# Varying a nanobody against a DUF2267 domain-containing protein

The target is a bacterial DUF2267 domain-containing protein: MSTNGLEVFDKTLQTTHIWLNEITAEIGPDRQVAWKVLSTVLHKLRDRLPVEVCAHLSAELPLLIRGVFYDQYQPARQPSDCRDFDEFTAEVSEWLTDTRPVDPKDAILSVFRALSRHLPEGQVRKVQEALPGDIREAWRNAALDVHPPPVQGERGRYGETGEPARA

The starting nanobody, numbered sequentially rather than by an antibody scheme, is: QVQLVESGGGLVQAGGSLRLSCAASGFTFSIYFMAWYRQAPGKQRELVAAIIPFGLTASADFVKGRFTISRGNAKNTVYLQMNSLSVEDTAVYYCATQFVGEDWFVPDYWGQGTQVTVSS

In silico complex, binder last:
């Protein structure tokens, strides 16, 4: 039995599970709902960022979550016109209607907190600064008690090496 | 209801090729990993290849580049292209799936399997 295939798969999924566990702790225990929350909020966040900021942010995301971030991305239409947190919340809410009810503000803030918790502080600050002011301040306020990881230079993938199943 | 239906198995000469298909329904295909396992008589079921959302794949060492897992766009179907088959590849091949957010070491959902028999 080869353990390399199982180990690579386990590592690839492990970082995603960490984020989902944190989101379920805030919004409820259904992990498929947490996945929908993560993907929806990342898409709406992505759509309010300049393309260069998206490229820098995505480089810090774990591999599977980075795939979510780019799914259906249309850079020629970015950034979208969204001026305040209420409008952002309404758009997220529209995309969560086919799941069990989740407060869309809680959903957004859970993902913002996960981003602040797992990404380098300098990168989070750059993303926040590129957002409209009302959204930026909602994120900053939600993440006041979050302790980001130590800052490192350009950081590779979160636990993911990209190696094939066997070398 | 999650449903997995394998097809494409059969009898093939050593050195030949087969393409297995697994049609999936009853779940959001884009958030599940899909895998092929196999079980030869008297042996434990073993992972052959797997694919997760956005195209990341893994395969067992015994595959040695002979088998390729892929997804059919818009068809909710996973394929296993098997080339350079040998007698040791004779087994029942199972399609399996699990939500990527759950522990995957024992997938919860399995097809009925399709027999592959390689003759020398």
């Amino acid at each position: 039995m080869s353990t390399n295939g199982l180990e690579v798969f386990d590592k690839t999924l492990q970082t995603t599970h960490i984020w989902l566990n944190e989101i379920t702790a805030e919004i409820g225990p259904d992990r498929q709902v947490a996945w929908k929350v993560l993907s929806t909020v990342l898409h709406k966040l992505r759509d309010r960022l300049p393309v260069e900021v998206c490229a820098h942010l995505s480089a810090e995301l774990p591999l599977l979550i980075r795939g979510v971030f780019y799914d259906q991305y249309q850079p020629a239409r970015q950034p979208s016109d969204c001026r305040d947190f209420d409008e952002f919340t309404a758009e997220v809410s529209e995309w969560l209607t086919d799941t069990r009810p989740v407060d869309p503000k809680d959903a957004i803030l859970s993902v913002f907190r996960a981003l602040s918790r797992h990404l380098p502080e300098g990168q989070v600050r750059k993303v926040q600064e590129a957002l409209p002011g009302d959204i930026r301040e909602a994120w900053r306020n939600a993440a006041l008690d979050v302790h980001p990881p130590p800052v490192q230079g350009e950081r590779g993938r979160y636990g993911e090496t990209g190696e094939p199943a066997r070398a | 209801q999650v449903q997995l239906v394998e097809s494409g198995g059969g009898l093939v000469q050593a050195g030949g090729s087969l393409r297995l298909s697994c049609a999936a329904s009853g779940f959001t295909f884009s958030i599940y990993f899909m895998a092929w396992y196999r079980q030869a008589p008297g042996k434990q079921r073993e992972l052959v290849a797997a694919i997760i959302p956005f195209g990341l794949t893994a395969s067992a060492d015994f595959v040695k580049g002979r088998f390729t897992i892929s997804r059919g766009n818009a068809k909710n179907t996973v394929y296993l292209q098997m080339n350079s088959l040998s007698v040791e590849d004779t087994a029942v091949y199972y399609c399996a799936t699990q939500f990527v957010g759950e522990d995957w070491f024992v997938p919860d959902y399995w097809g009925q399997g399709t027999q592959v028999t390689v003759s020398s």

Every structure and binding outcome here is a computed prediction, with no experimental measurement behind it.

## 1. Positions 103 and 105

Does changing the binder's aspartate 103 to glutamate and phenylalanine 105 to tyrosine compromise binding? Both sit in CDR3, where Asp103 grazes the target's His17 and Phe105 has no lasting partner.

No, predicted binding improves, and this variant becomes the baseline. Glu103 rests against target His17, perhaps because its extra carbon extends its reach, while Tyr105 brushes target Ser2, Thr3 and Asn4. Either substitution could be responsible.

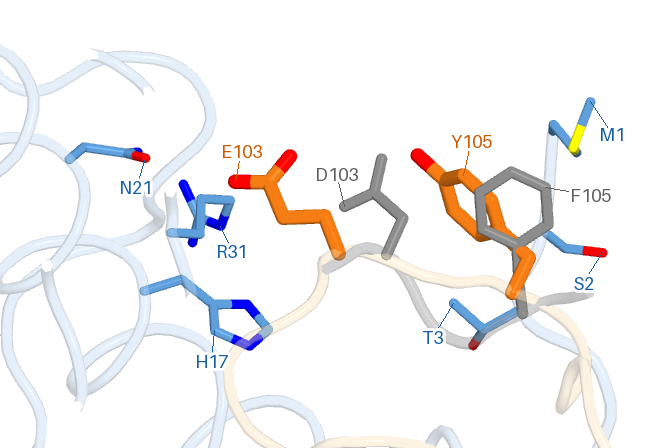
Aspartate 103 to glutamate and phenylalanine 105 to tyrosine, with old side chains gray, new ones orange, and target residues including Ser2, Thr3 and His17 blue. Here and below, any dashes link polar atoms that lie close in one sampled model; the description keeps to bonds found in a majority of the models.

## 2. Positions 54 and 101

In the binder's CDR2, Phe54 lies against target Leu64, Gly67, Val68 and Asp71. In CDR3, the backbone of Gly101 hydrogen-bonds to target Arg31. Can you tell whether changing phenylalanine 54 to asparagine and glycine 101 to asparagine weakens binding?

It does, severely, in the prediction. The variant has no reliable docking position, so there are no new contacts to inspect. Asparagine is plausibly too small and polar for the largely hydrophobic patch under position 54, and a side chain at 101 may crowd the loop.

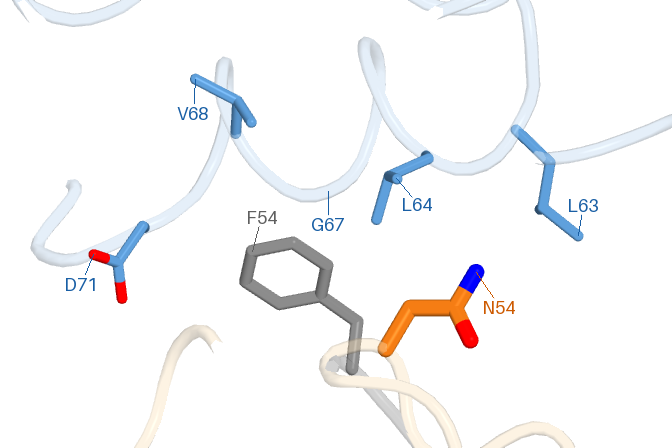
Phenylalanine 54 to asparagine, overlaid on the baseline pose, with target Leu64, Gly67, Val68 and Asp71.

## 3. Positions 53 and 101

Which way does binding move with proline 53 to alanine and glycine 101 to tyrosine? The binder's Pro53, in CDR2, sits against target Leu64, while Gly101 makes its backbone bond to target Arg31.

Predicted binding moves sharply downward, and no dependable complex emerges. Losing proline may loosen CDR2, and tyrosine may not fit where glycine does.

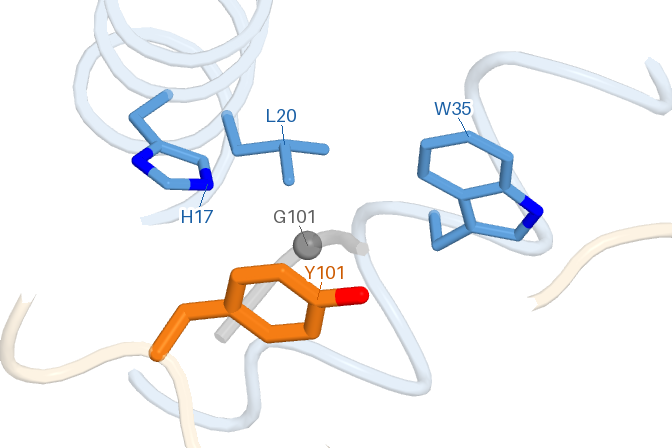
Glycine 101 to tyrosine, overlaid on the baseline pose, with target His17, Leu20 and Trp35.

## 4. Positions 54 and 99

The binder's Phe54 covers the patch around target Leu64, and Phe99 in CDR3 lies against target Arg31, Gln32 and Trp35. Does changing phenylalanine 54 to isoleucine and phenylalanine 99 to aspartate undermine what the baseline does well?

Yes, the variant is predicted to fare far worse, and its placement is uncertain. Isoleucine stays hydrophobic, and aspartate could in principle pair with target Arg31, but together they appear to be poor replacements for two broad aromatic rings.

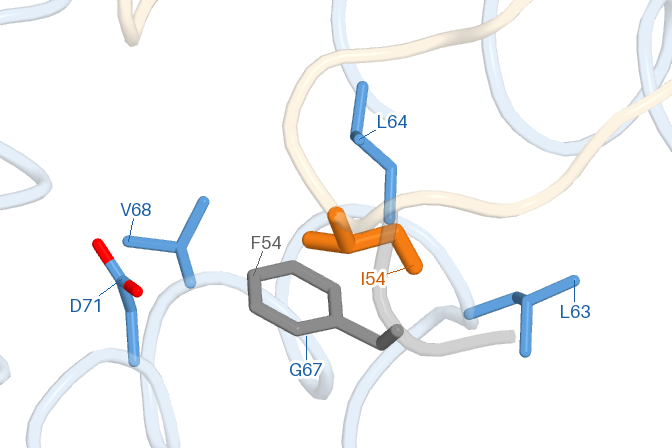
Phenylalanine 54 to isoleucine, with target Leu64, Gly67, Val68 and Asp71.

## 5. Positions 101 and 105

Is binding compromised by glycine 101 to serine and tyrosine 105 to phenylalanine? The binder's Gly101 bonds to target Arg31, while Tyr105 only skims the target's N-terminus.

Yes, computed binding is much poorer, with no trustworthy pose. The starting design docks with Phe105, which hints that even a small side chain at 101 is disruptive, although neither substitution is tested alone.

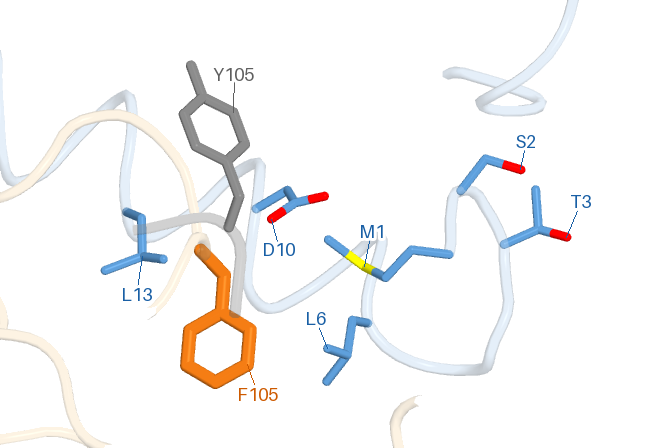
Tyrosine 105 to phenylalanine, with target Ser2, Thr3, Leu6 and Leu13.

## 6. Positions 31 and 33

In the binder's CDR1, Ile31 leans on target Trp35 and Phe33 on target Leu6. Can you tell whether isoleucine 31 to tyrosine, together with phenylalanine 33 to leucine, hurts binding?

It doesn't: predicted binding strengthens, and both substitutions join the baseline. Tyr31 spans target Gln32 and Trp35, while Leu33 lightly touches target Phe9 and Leu13. The pose shifts, bringing binder Ala58 against target Gly5 and binder Phe99 against target Leu20, while binder Val100 loses its backbone hydrogen bond to target His17.

Tyrosine may suit a surface that is part polar and part aromatic, and the smaller leucine may let the nanobody resettle. The two effects cannot be separated here.

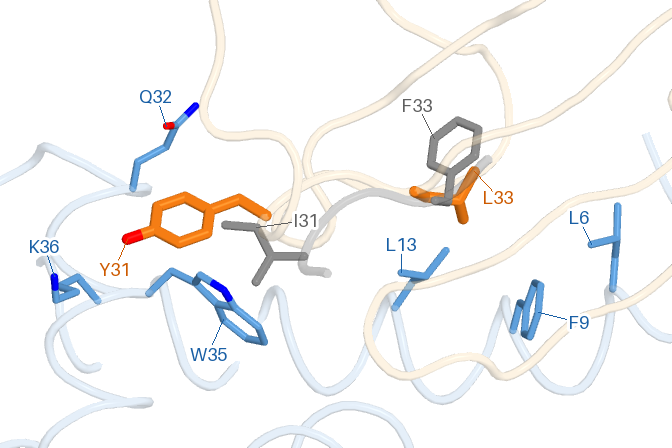
Isoleucine 31 to tyrosine and phenylalanine 33 to leucine, with target Leu6, Phe9, Leu13, Gln32 and Trp35.

## 7. Positions 99 and 105

Where does binding go with phenylalanine 99 to methionine and tyrosine 105 to histidine? The binder's Phe99 now meets target Leu20, Arg31, Gln32 and Trp35, and Tyr105 grazes target Met1 and Asp10.

It is predicted to fall, so the baseline stands. Met99 loses target Leu20 but keeps the other partners, and His105 makes no persistent contact. Binder Ala58 also leaves target Gly5.

There are gains: binder Leu33 and Ile52 reach target Leu13 and Leu64 respectively, and binder Trp104 hydrogen-bonds to target Asp10. These apparently do not compensate, perhaps because flexible methionine fills the site less well than a ring.

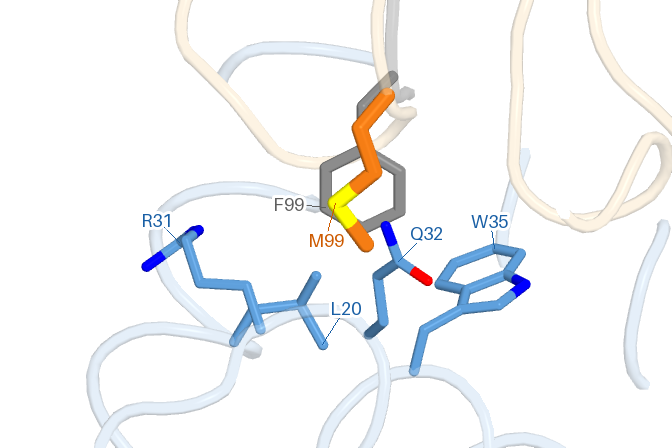
Phenylalanine 99 to methionine, with target Leu20, Arg31, Gln32 and Trp35.

## 8. Positions 58 and 100

The binder's Ala58, in CDR2, nestles against target Gly5, Leu6 and Phe9, and Val100, in CDR3, against target Trp35 and Leu64. Do alanine 58 to leucine and valine 100 to serine undercut that fit?

Yes, modelled binding drops steeply, and the nanobody finds no convincing placement. Leucine may be too large so close to the target's helix, while serine gives up valine's hydrophobic surface.

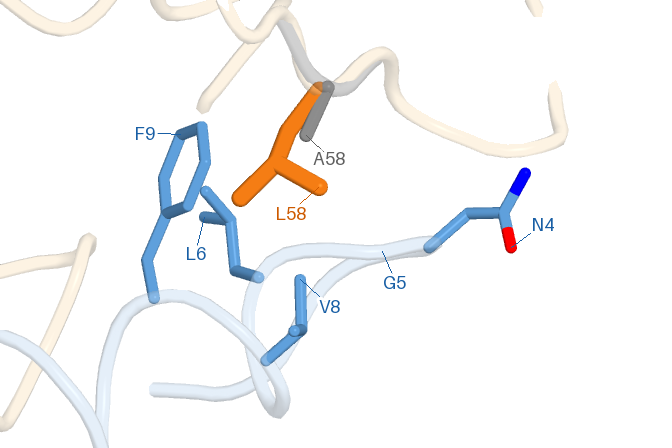
Alanine 58 to leucine, overlaid on the baseline pose, with target Gly5, Leu6 and Phe9.

## 9. Positions 59 and 101

Does changing serine 59 to aspartate and glycine 101 to isoleucine compromise binding? The binder's Ser59, in CDR2, brushes target Asn4 and Gly5, and the Gly101 backbone now hydrogen-bonds to both His17 and Arg31 of the target.

Yes, the predicted loss is large, and the pose is unresolved. Branched isoleucine may block the close approach those backbone bonds need, though the new charge at 59 could also contribute.

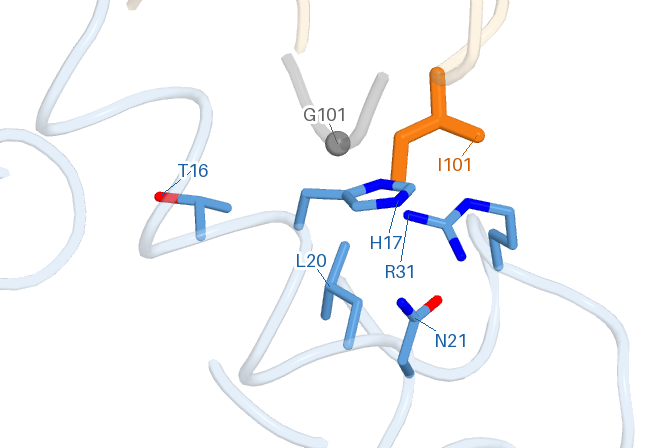
Glycine 101 to isoleucine, overlaid on the baseline pose, with target His17, Leu20 and Arg31.

## 10. Positions 52 and 105

The binder's Ile52, in CDR2, rests on target Phe9, and Tyr105 lies loosely by target Met1 and Asp10. Would you expect binding to suffer from isoleucine 52 to tyrosine and tyrosine 105 to arginine?

It suffers badly in the prediction, leaving no reliable interface to read. Tyrosine might bury a hydroxyl among hydrophobic groups, and arginine might be poorly accommodated despite the target's nearby Asp10.

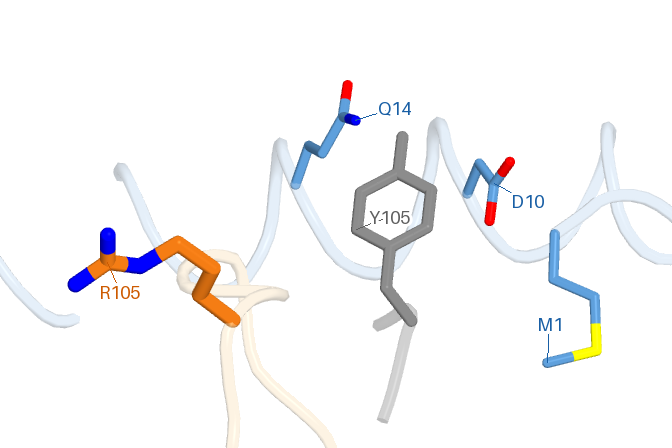
Tyrosine 105 to arginine, overlaid on the baseline pose, with target Met1, Asp10 and Gln14.

## 11. Positions 32 and 100

In which direction do tyrosine 32 to tryptophan and valine 100 to glycine take binding? The binder's Tyr32, in CDR1, hydrogen-bonds to target Gln32, and Val100 touches target Trp35 and Leu64.

They take computed binding far downward, with no well-defined complex. Tryptophan lacks tyrosine's hydroxyl and may forfeit that bond, while glycine probably leaves a hydrophobic gap and a floppier loop.

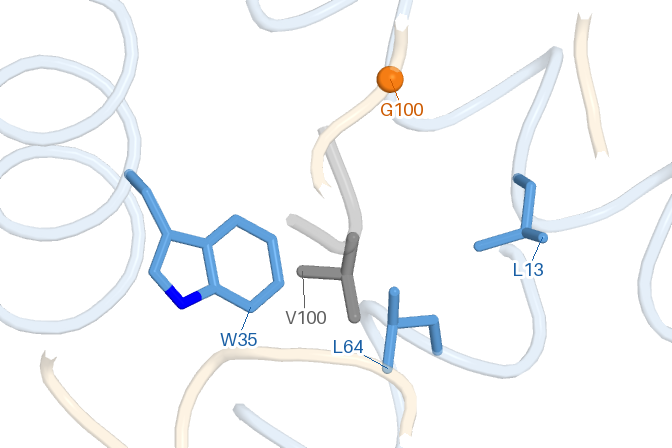
Valine 100 to glycine, overlaid on the baseline pose, with target Leu13, Trp35 and Leu64.

## 12. Positions 104 and 105

In the binder's CDR3, Trp104 just reaches target Leu13, and Tyr105 skims target Met1 and Asp10. Do tryptophan 104 to histidine and tyrosine 105 to phenylalanine undermine the baseline?

No, they are predicted to build on it, and both are carried forward. His104 only brushes target Leu13 and Gln14, but Phe105 settles onto target Leu6 and Leu13. Binder Leu33 gains target Leu13 and binder Ile52 gains target Leu64, while binder Ala58 loses target Leu6.

Phe105 has no stable partner in the starting design, so context seems to matter. Smaller residues at 33 and 104 may give its ring access to the target's leucines.

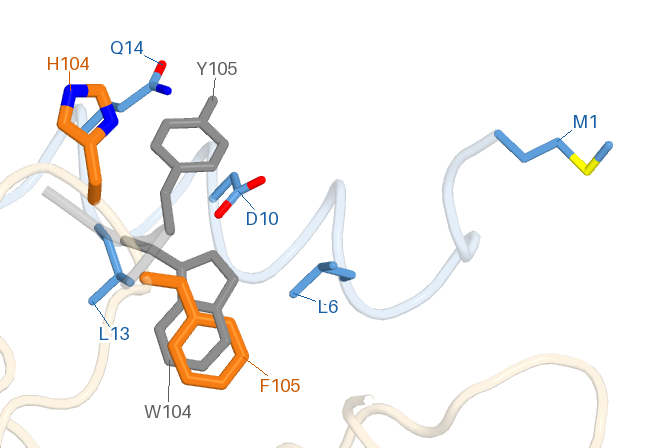
Tryptophan 104 to histidine and tyrosine 105 to phenylalanine, with target Leu6, Leu13 and Gln14.

## 13. Positions 52 and 56

Do isoleucine 52 to phenylalanine and leucine 56 to tyrosine impair binding? In the binder's CDR2, Ile52 contacts target Phe9 and Leu64, and Leu56 contacts target Phe9 and Leu63.

No, predicted binding roughly matches the baseline, which is retained. Both positions keep their partners, with Phe52 adding target Thr12 and Leu13, and Tyr56 adding target Val8. The contacts do not explain why this broader coverage brings no clear benefit.

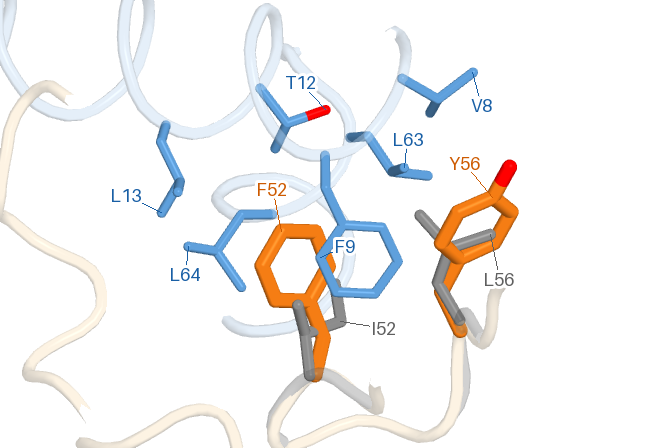
Isoleucine 52 to phenylalanine and leucine 56 to tyrosine, with target Val8, Phe9, Thr12, Leu13, Leu63 and Leu64.

## 14. Positions 50 and 56

Also in the binder's CDR2, Ala50 sits on target Phe9, while Leu56 bridges target Phe9 and Leu63. Can you tell whether alanine 50 to valine and leucine 56 to tyrosine weaken binding?

Modelled binding stays about level, and the baseline is unchanged. Val50 keeps target Phe9. Tyr56 leaves it, lying against target Val8 and Leu63 and hydrogen-bonding to the backbone of target Gly5. The binder's Leu33 and Phe105 gain target Phe9, but its Ala58 loses that contact, and Phe105 gives up target Leu6 and Leu13. Gains and losses may simply cancel.

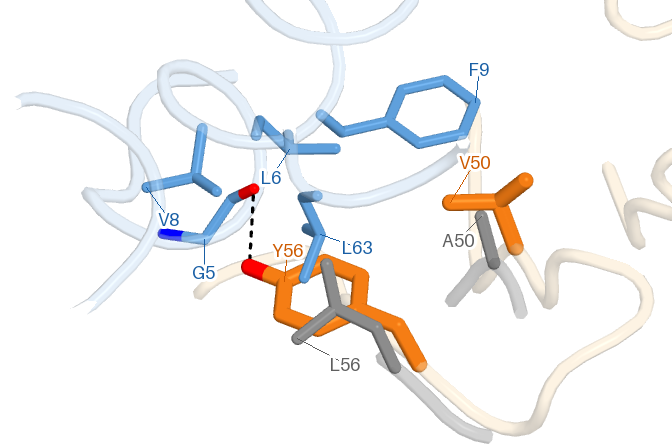
Alanine 50 to valine and leucine 56 to tyrosine, with target Gly5, Val8, Phe9 and Leu63.

## 15. Positions 51 and 102

Which way does binding shift with isoleucine 51 to tryptophan and glutamate 102 to tyrosine? The binder's Ile51, in CDR2, grazes target Phe9, and Glu102, in CDR3, grazes target Leu13 and His17.

Predicted binding falls a long way. Trp51 has no lasting target contact, and Tyr102 lies against target Arg31. Binder Glu103 gains target Gln14, while binder Phe105 loses target Leu6. These modest changes hardly explain the drop, though bulky tryptophan could be disturbing the nanobody's own packing.

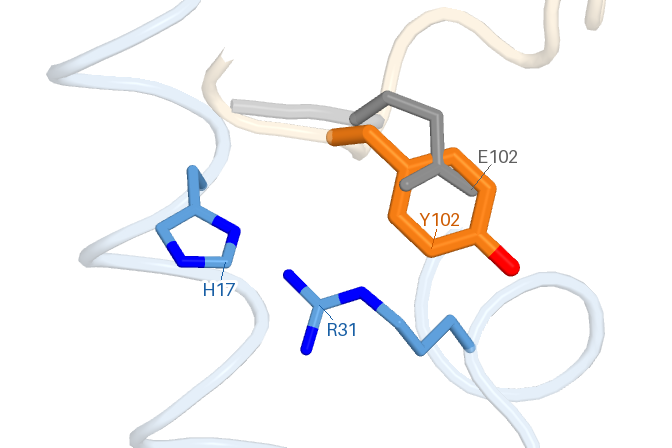
Glutamate 102 to tyrosine, with target His17 and Arg31.

## What the target wants from a binder

The best design is variant 12, predicted to bind far better than the start. It carries Tyr31, Leu33, Glu103 and His104, with position 105 back at phenylalanine.

Its sequence is: QVQLVESGGGLVQAGGSLRLSCAASGFTFSYYLMAWYRQAPGKQRELVAAIIPFGLTASADFVKGRFTISRGNAKNTVYLQMNSLSVEDTAVYYCATQFVGEEHFVPDYWGQGTQVTVSS

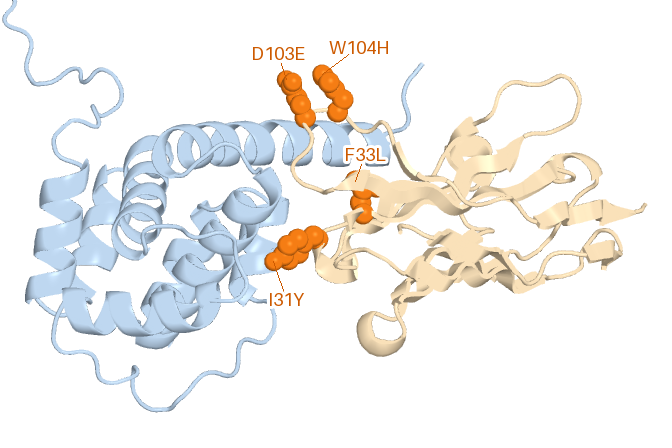
The final complex, with the target pale blue, the binder pale orange and side chains that differ from the start as orange spheres.

The predictions favor a mostly hydrophobic grip on the target's helices. Small or aliphatic binder residues (Ala50, Ile52, Leu56 and Ala58) surround target Phe9, while the binder's Leu33, framework Leu47 and Phe105 cover target Leu6 and Leu13 between them. An aromatic ring at binder position 54 suits the patch around target Leu64. Target Trp35 is met by the binder's aromatic Tyr31 and Phe99 and its compact, hydrophobic Val100.

The favored polar contacts are binder Tyr32 with target Gln32, binder Glu103 with target His17, and the backbone of binder Gly101 with target His17 and Arg31.

Because substitutions come in pairs, advice on any one position is an inference. Still, the predictions argue for keeping glycine at 101, since every variant replacing it fares far worse. They also disfavor variants that remove the ring at 54 or 99, strip the hydrophobic side chain from 100, or add bulk at 51 or 58. Valine at 50, phenylalanine at 52 and tyrosine at 56 appear tolerated, but bring no clear predicted gain.